# Antibody Fv mutants against a Lentimicrobiaceae four helix bundle protein

The target is a four helix bundle protein from a Lentimicrobiaceae bacterium.

Target sequence: MRNYRSYDFWKDSLILAKTIYQLTDSFPKYDAIINQMQRAAISIPSNIAEGSSRSSLNDFARYLEISIGSLYELETQIELSYMLKYINKTEYNDLIVNIQSIEKRLHSFIKKIRSIN

Starting Fv: VH: EVQLLESGGGLVQPGGSLRLSCAASGFMFSLAPLNWVRQAPGKGLEWVSSIYPSPDSTYYADSLKGRFTISRDNSKNTLYLQMNSLRAEDTAVYYCARLDNDGMLIWGQGTLVTVSS VL: QSVLTQPPSASGTPGQRVTISCTGTSSNLGEDDSVSWYQQLPGTAPKLLIYGNNKRPSGVPNRFSGSKSGTSASLAISGLRSEDFADYYCGTENLDSKKYVFGGGTRLEIK

A model of the two together, with the target as the first chain:
């Protein structure tokens, strides 16, 4: 059993999810992208936590890969939100930087986990 | 445009305390990892501390153990460095820096701290 | 003492190409860690010169270039000019330890 609360990428993904909820408050009401972005954002820390319960390192890594998939989904939704002018260029750039930082840390962590065997 | 403005430097006696501030603008502060870096007169750059979007994700240079505390106030877009038990060797220009993609630092202008009788 | 190793000095004549090395270990400059380079002119704050191993920010001339291979990185400056007299620092965030480290700095002299 792993202490997932100690992972900086889990902590930062919660901050990202909170930011997505706040960001989408300004979107046009009832736009379907709101719920899709919020679900993608929540899925990132949720799969890190769920993977931490798995006994095998391979299963843990598979759940972390699901979190990376949710980061890619959110990244795509941020791109679309910018194209739709729901967010400005500063918001777009800063969100992309933050998302990619978490992806990079997760990728590095997965490499470390898989190299133990 | 990213702007970082340090303040709170000055002359302080050995054993004293000082709190540095860094006012930030032009980016989504709550999503950015932030750093303090110092440079003693005539010396090279020395990383001091980092803080990630989650405020309890903090990291310190080994040489500073327990004397300095990094913190952030996301509601005020401000980064802090609390420096205690100051010594002559802590005399330096202290820079605030934002950590961006690919490990790059975006620098402020610096504030001078002088520890002397 | 987790620092990156740079030569303490380098020199060249106007128009020449000079290379400044930055060497780490797998523990502080690993495969996934990116190198940045900073230029510090006398009496000024450091300024970003290269990031992501080889990328230039807007406003940095293309005569500055960077590379990374394994645990070593290099800054190349072609067409040296007298205004390139400065201290040059490499830096990296280690993704495993979350700590940032700098090289010791290289003073570039133009003869």
């Amino acid at each position: 059993m792993r202490n997932y609360r100690s992972y900086d990428f889990w902590k930062d993904s919660l901050i990202l999810a909170k930011t997505i909820y706040q960001l989408t408050d300004s979107f046009p009401k009832y736009d379907a992208i709101i719920n899709q972005m919020q679900r993608a954002a929540i899925s990132i820390p949720s799969n890190i936590a769920e993977g931490s319960s798995r006994s095998s390192l391979n299963d843990f890594a598979r759940y972390l890969e699901i979190s990376i998939g949710s980061l890619y989904e959110l990244e795509t939704q941020i791109e679309l939100s910018y194209m739709l002018k729901y967010i400005n260029k500063t918001e777009y750039n800063d969100l992309i930087v933050n998302i990619q930082s978490i992806e990079k840390r997760l990728h590095s962590f997965i490499k470390k986990i898989r190299s133990i065997n | 445009e990213v702007q970082l403005l340090e303040s709170g430097g000055g002359l302080v006696q050995p054993g004293g305390s000082l709190r540095l501030s860094c006012a930030a603008s032009g980016f989504m502060f709550s999503l950015a990892p932030l750093n303090w870096v110092r440079q003693a007169p005539g010396k090279g750059l020395e990383w001091v501390s980092s803080i990630y979007p989650s405020p309890d994700s903090t990291y310190y240079a080994d040489s500073l153990k327990g004397r300095f505390t990094i913190s952030r106030d996301n509601s005020k877009n401000t980064l802090y460095l609390q420096m205690n038990s100051l010594r002559a060797e802590d005399t330096a220009v202290y820079y605030c820096a934002r950590l961006d993609n690919d490990g790059m630092l975006i620098w402020g202008q610096g504030t001078l701290v002088t520890v002397s009788s | 003492q987790s620092v990156l190793t740079q030569p303490p000095s380098a020199s060249g004549t106007p128009g020449q190409r000079v290379t400044i090395s930055c060497t780490g270990t797998s523990s502080n400059l690993g495969e996934d860690d990116s190198v940045s380079w900073y230029q510090q002119l006398p009496g000024t704050a450091p300024k970003l010169l290269i990031y992501g191993n080889n990328k230039r920010p807007s406003g940095v001339p293309n005569r500055f270039s960077g590379s990374k291979s394994g645990t070593s990185a290099s800054l190349a400056i072609s067409g040296l000019r007298s205004e390139d007299f400065a201290d040059y620092y490499c830096g990296t965030e280690n993704l495993d330890s979350k700590k940032y480290v700098f090289g010791g700095g290289t003073r570039l002299e133009i003869k």

Every structure and binding effect here is a computer prediction, not a measurement.

## Mutant 1

The mutations are H: leucine 31 to isoleucine, H: serine 54 to asparagine, H: aspartate 56 to glutamate and L: serine 34 to arginine. (H: and L: mark the antibody's heavy and light chains, each numbered sequentially; unprefixed residues are the target's.) H:Leu31 lies against Thr19, Leu95 and Asn98. H:Ser54 hydrogen-bonds through its backbone to Asp12, H:Asp56 forms a salt bridge with Lys11, and L:Ser34 has no stable contact.

The mutant comes out far behind the starting design in the prediction. H:Ile31 keeps the leucine's contacts and L:Arg34 finds no partner. The bonds to Asp12 and Lys11 disappear, which probably explains much of the loss.

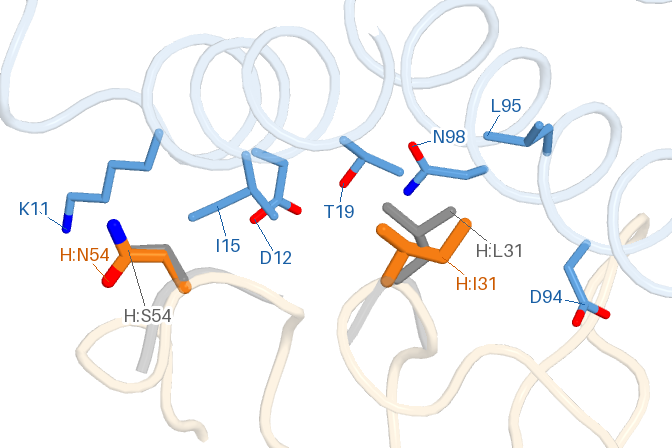
H: leucine 31 to isoleucine and H: serine 54 to asparagine near Lys11, Asp12, Thr19 and Asn98, with old side chains gray, new ones orange and target residues blue. The close-ups each come from a single predicted structure, whose polar contacts are dashed; the discussion ignores those that don't recur across predictions.

## Mutant 2

This mutant combines H: asparagine 101 to aspartate, H: aspartate 102 to threonine, L: serine 34 to aspartate and L: lysine 98 to tyrosine. H:Asn101 touches Val97 and hydrogen-bonds to Gln100, H:Asp102 grazes Lys104, and L:Lys98 pairs with Asp8.

It is expected to be a weaker binder. L:Asp34 and the backbone of H:Asp101 both engage Lys104, but the Gln100 hydrogen bond and Asp8 salt bridge go. These losses may outweigh the gains, though no mutation can be singled out.

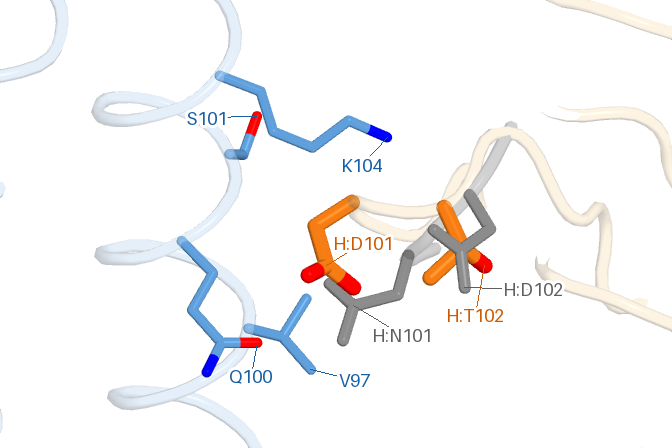
H: asparagine 101 to aspartate and H: aspartate 102 to threonine near Val97, Gln100 and Lys104.

## Mutant 3

Here the mutations are H: methionine 28 to lysine, H: asparagine 101 to phenylalanine and L: aspartate 32 to threonine. H:Met28 rests on Glu91 and Asp94, H:Asn101 bonds to Gln100, and L:Asp32 forms a salt bridge with Lys111.

The set is predicted to weaken binding greatly. The antibody cannot be placed reliably, so the new contacts are unknown. Disturbing several parts of the interface at once may be too much.

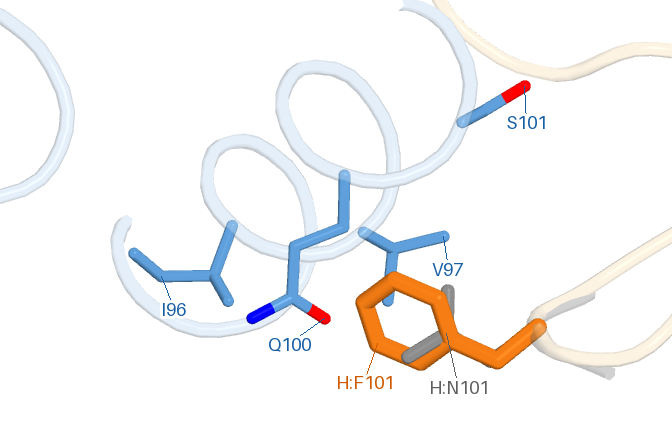
H: asparagine 101 to phenylalanine, laid onto the earlier design's pose, near Ile96, Val97 and Gln100.

## Mutant 4

H: phenylalanine 27 to tyrosine adds a hydroxyl to a CDR-H1 residue that only brushes Thr90 and Asp94.

The prediction puts this mutant behind. The contacts stay the same and offer no explanation.

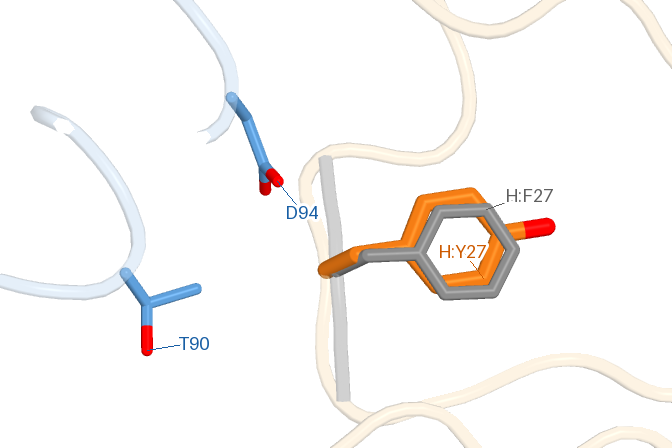
H: phenylalanine 27 to tyrosine beside Thr90 and Asp94.

## Mutant 5

H: serine 30 to valine changes a CDR-H1 residue in light contact with Ile15 and Thr19.

This mutation is predicted to strengthen binding and is carried forward, giving the best design so far. The contact stays light, but a nonpolar side chain may suit Ile15 and the methyl of Thr19 better than a hydroxyl does.

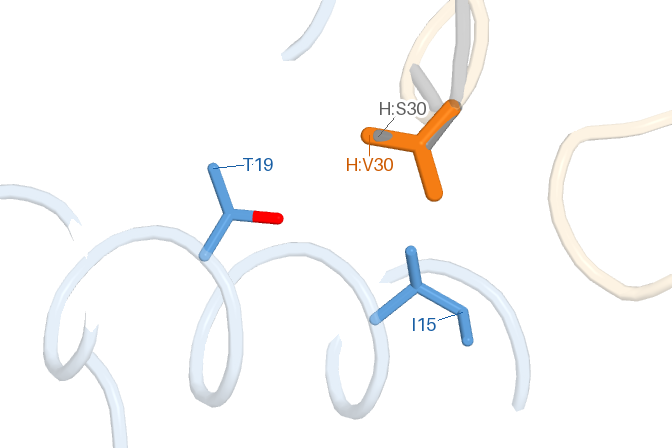
H: serine 30 to valine beside Ile15 and Thr19.

## Mutant 6

H: serine 54 to threonine adds a methyl in CDR-H2, where the serine touches Lys11 and its backbone bonds to Asp12.

A weaker binder is expected. The Asp12 bond is lost, as with asparagine in mutant 1, and H:Asp56 packs less against Lys11. Larger side chains seem to shift this loop.

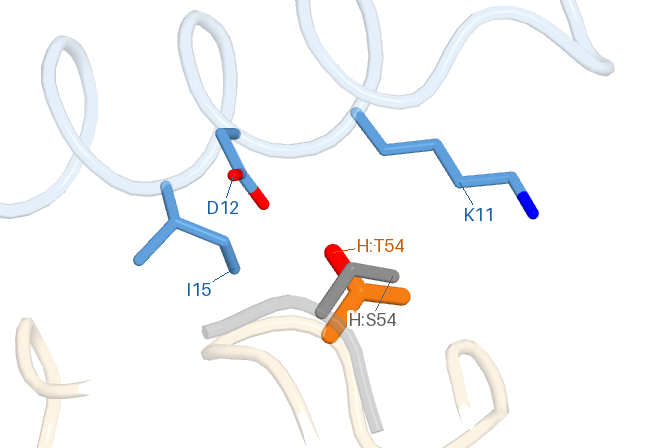
H: serine 54 to threonine near Lys11, Asp12 and Ile15.

## Mutant 7

The mutations are H: phenylalanine 27 to isoleucine, H: proline 53 to glutamate, H: aspartate 56 to serine and H: aspartate 102 to asparagine. H:Phe27 is peripheral and H:Pro53 sits on Asp12 and Ile15. In the best design so far, H:Asp56 pairs with Lys11 and H:Asp102 with Lys104.

This mutant comes out far behind in the prediction. H:Glu53 bonds to Asn98 and Arg105 but brings negative charge close to Asp12, and the salt bridges to both lysines vanish. Poorer charge matching is a likely cause.

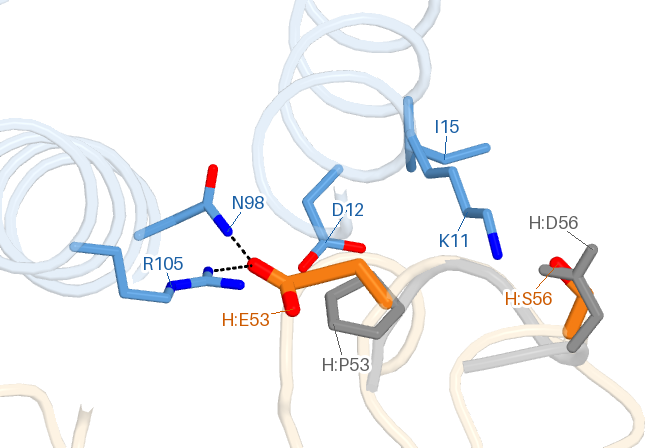
H: proline 53 to glutamate and H: aspartate 56 to serine near Lys11, Asp12 and Arg105.

## Mutant 8

This mutant carries H: asparagine 101 to tyrosine, H: methionine 104 to phenylalanine and L: lysine 98 to tyrosine. H:Asn101 contacts Val97 and Gln100, H:Met104 has no lasting target contact, and L:Lys98 pairs with Asp8 and touches Arg105.

It is expected to be a stronger binder, and all three mutations are kept. H:Tyr101 lies against Val97 and Gln100, its backbone bonding to Lys104. L:Tyr98 hydrogen-bonds to Asp8 and still touches Arg105, while H:Phe104 stays off the target. L:Glu93 replaces H:Asp102 as the charged partner of Lys104. Aromatic packing may help, but the credit cannot be divided.

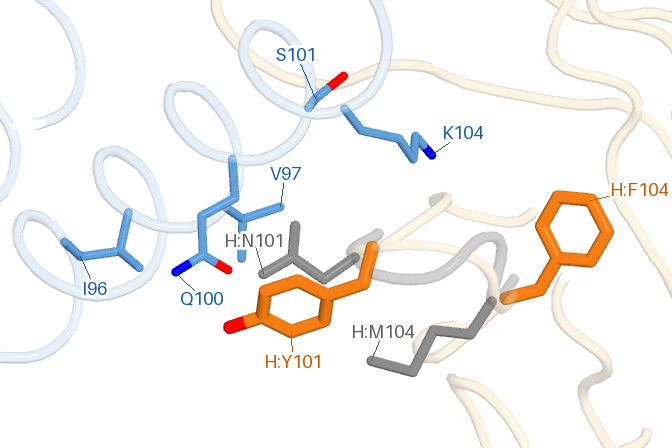
H: asparagine 101 to tyrosine and H: methionine 104 to phenylalanine, with Val97, Gln100 and Lys104.

## Mutant 9

L: tyrosine 98 to glutamate replaces the CDR-L3 ring that contacts Asp8 and Arg105.

Predicted binding is about level, and the tyrosine stays. The glutamate loses those contacts and sits near the like-charged Asp8, while H:Tyr101 loses its packing. The contacts do not explain this tolerance, but the L:Tyr98 ring appears dispensable.

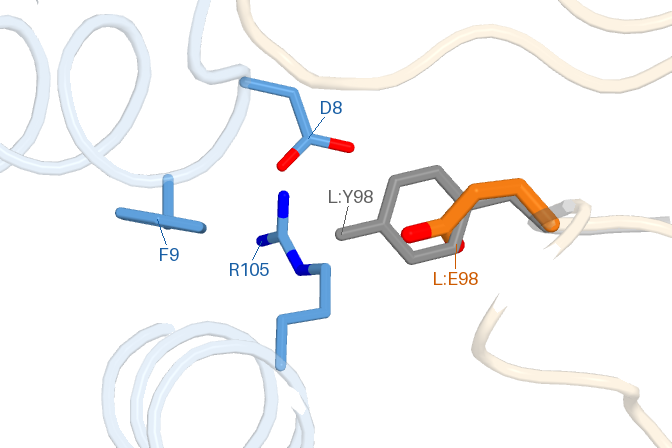
L: tyrosine 98 to glutamate near Asp8, Phe9 and Arg105.

## Mutant 10

The mutations are H: methionine 28 to valine, H: leucine 31 to tyrosine and H: tyrosine 59 to methionine. H:Met28 covers Glu91 and Asp94, H:Leu31 fits among Thr19, Leu95 and Asn98, and H:Tyr59 hydrogen-bonds to Asp8.

Together they are predicted to weaken binding sharply, and no trustworthy binding geometry emerges. A ring may crowd the leucine's site, and methionine lacks the hydroxyl for Asp8, but neither idea is tested alone.

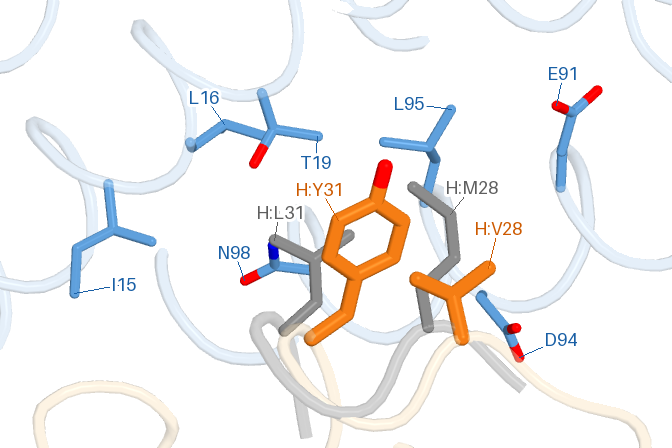
H: leucine 31 to tyrosine and H: methionine 28 to valine near Thr19, Glu91, Asp94 and Leu95.

## Mutant 11

This mutant joins H: glycine 26 to serine, H: methionine 28 to tyrosine, L: aspartate 32 to tyrosine and L: aspartate 96 to tryptophan. H:Gly26 skims Thr90, H:Met28 rests on Glu91 and Asp94, and the aspartates pair with Lys111 and Lys112, respectively.

A much weaker binder is expected, again with an uncertain placement. Neutral rings cannot form the aspartates' salt bridges, which may contribute, as may the CDR-H1 changes.

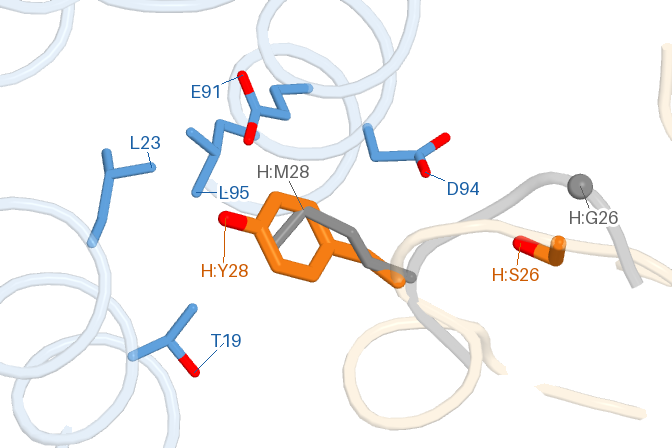
H: methionine 28 to tyrosine and H: glycine 26 to serine, with Glu91, Asp94 and Leu95.

## Mutant 12

H: glycine 26 to alanine adds a methyl at the start of CDR-H1, just within reach of Thr90.

In the prediction, it comes out far behind. The contacts hardly change and do not account for this. The loop may need a backbone shape that only glycine adopts easily, which would also fit mutant 11.

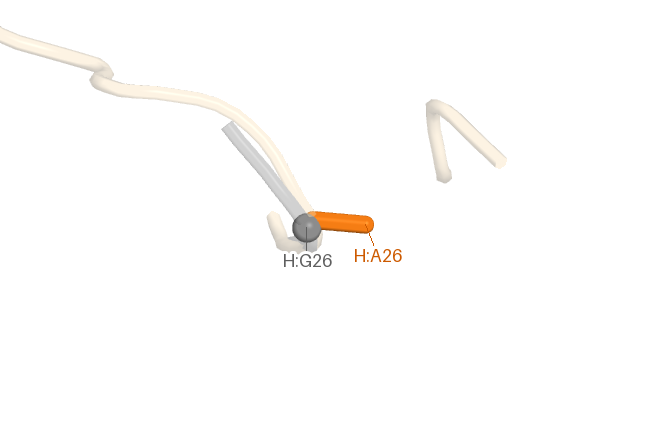
H: glycine 26 to alanine, with no target residue close enough to be drawn.

## Mutant 13

H: tyrosine 101 to alanine removes the CDR-H3 ring lying against Val97 and Gln100.

The mutation is predicted to weaken binding. Alanine keeps Val97 and the backbone bond to Lys104 but loses Gln100. L:Glu93 and L:Leu95 also let go of Lys104, although L:Glu31 gains Lys111. A methyl is probably too small to fill this site.

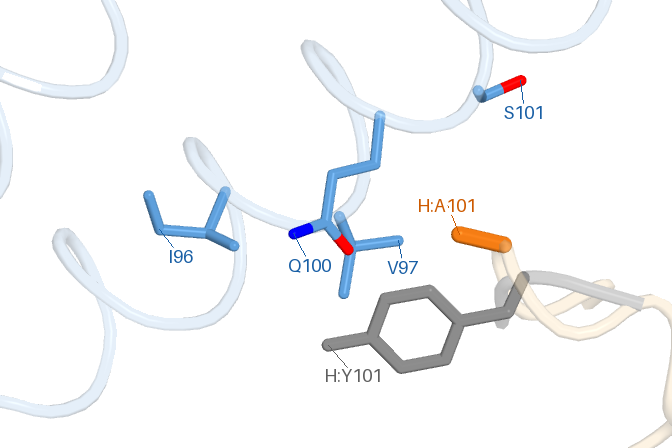
H: tyrosine 101 to alanine near Ile96, Val97 and Gln100.

## Mutant 14

The mutations are H: alanine 32 to arginine, H: proline 33 to isoleucine, H: leucine 99 to glutamate and L: serine 34 to glutamate. H:Ala32 and L:Ser34 have no stable contacts. H:Pro33 grazes Ser101, and H:Leu99 grazes Val97 and Lys104.

This mutant comes out ahead in the prediction and becomes the best design so far. H:Arg32 lies along Asp94 and Val97, taking over the Asp94 salt bridge from H:Arg98. L:Glu34 and H:Asp102 both pair with Lys104, while H:Ile33 and H:Glu99 remain marginal contacts. Better charge matching plausibly drives the combined gain.

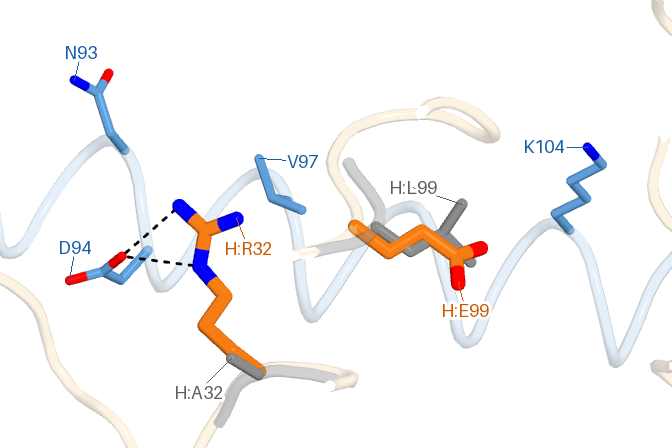
H: alanine 32 to arginine and H: leucine 99 to glutamate near Asp94, Val97 and Lys104.

## Mutant 15

This set is H: serine 57 to asparagine, H: aspartate 100 to glutamate and H: tyrosine 101 to asparagine. H:Ser57 brushes Asp8 and Lys11, H:Asp100 brushes Val97, and H:Tyr101 now rests only on Val97.

Expected binding is essentially unchanged, so the set is not adopted. H:Asn57 hydrogen-bonds to Asp8, Lys11 and Asp12, and H:Asn101 to Val97, Ser101 and Lys104, while H:Glu100 adds nothing. The new bonds may merely offset the lost ring and the cost of displacing water.

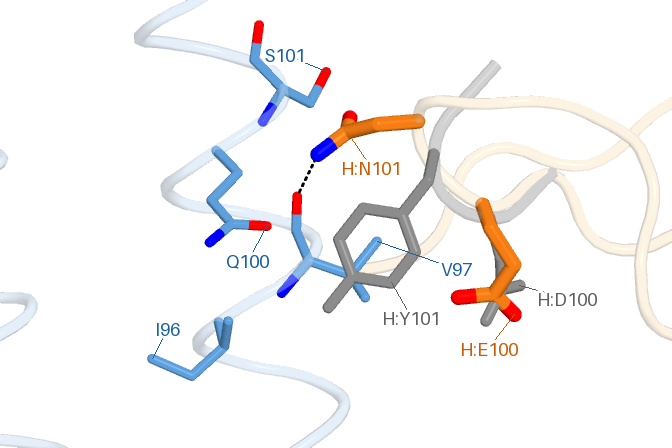
H: tyrosine 101 to asparagine and H: aspartate 100 to glutamate near Val97, Gln100 and Ser101.

## Mutant 16

H: arginine 98 to glycine removes a side chain at the base of CDR-H3 that now makes only slight contact with Asp94.

It is expected to be a far weaker binder. Glycine makes no contact, and H:Arg32 stops packing against Asp94. H:Arg98 may support the neighboring loops or supply useful positive charge nearby.

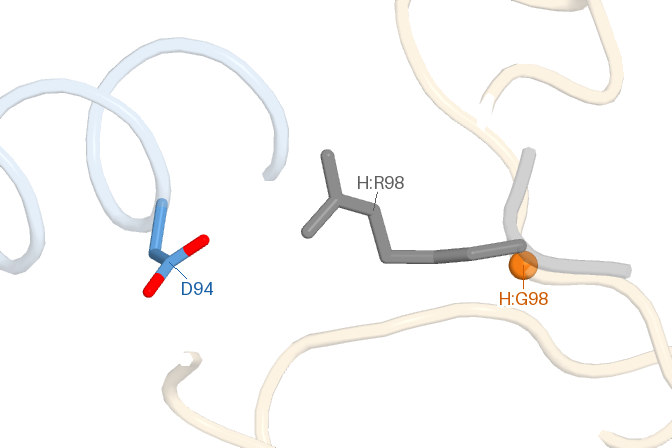
H: arginine 98 to glycine near Asp94.

## Mutant 17

H: arginine 32 to glutamate reverses the charge of the residue that pairs with Asp94 and touches Val97.

The reversal is predicted to weaken binding greatly. H:Glu32 loses those contacts and faces a like charge on Asp94. H:Arg98 resumes its salt bridge, but that apparently cannot make up for the repulsion and lost packing.

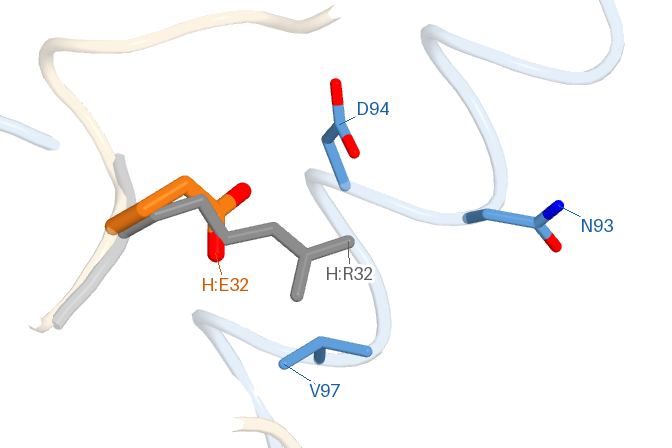
H: arginine 32 to glutamate near Asn93, Asp94 and Val97.

## The best design

Mutant 14, which includes the mutations of mutants 5 and 8, is the best overall. It comes out far ahead of the starting design in the prediction, with a confidently modelled interface.

Final Fv: VH: EVQLLESGGGLVQPGGSLRLSCAASGFMFVLRILNWVRQAPGKGLEWVSSIYPSPDSTYYADSLKGRFTISRDNSKNTLYLQMNSLRAEDTAVYYCAREDYDGFLIWGQGTLVTVSS VL: QSVLTQPPSASGTPGQRVTISCTGTSSNLGEDDEVSWYQQLPGTAPKLLIYGNNKRPSGVPNRFSGSKSGTSASLAISGLRSEDFADYYCGTENLDSYKYVFGGGTRLEIK

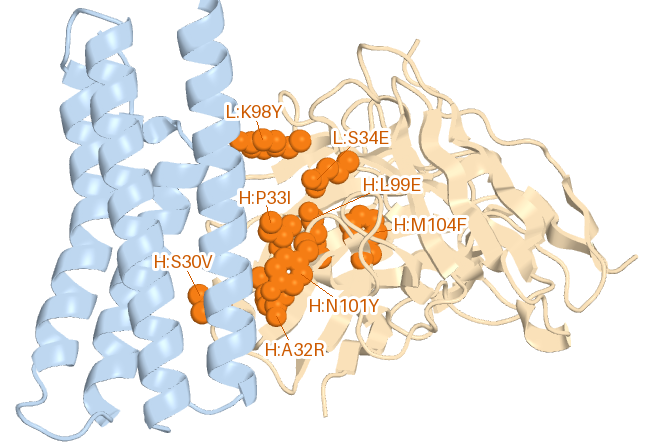
The whole final complex, with the target pale blue, the binder pale orange and side chains that differ from the start as orange spheres.

## What this target wants

The predictions favor matching the target's charges. Asp94 suits positive charge from H:Arg32, with H:Arg98 kept nearby. Lys11 pairs with H:Asp56, Lys104 with H:Asp102 and L:Glu34, Lys111 with L:Asp32, and Lys112 with L:Asp96, though these acids are never tested singly.

They also favor nonpolar side chains in CDR-H1: H:Val30 near Ile15 and Thr19, H:Leu31 against Thr19 and Leu95, and H:Met28 over Glu91 and Asp94. Beside Val97, H:Tyr101 does better than alanine, although asparagine holds level in one combination. H:Ser54 should stay small to preserve its backbone bond to Asp12. H:Tyr59 and L:Tyr98 hydrogen-bond to Asp8, but the latter tolerates change.

The predictions disfavor an acid at H:32 and replacement of H:Gly26, H:Phe27 or H:Arg98, even though these last three hardly touch the target. Every combination that replaces H:Met28 also loses a reliable placement. Extra hydrogen bonds alone do not guarantee stronger predicted binding.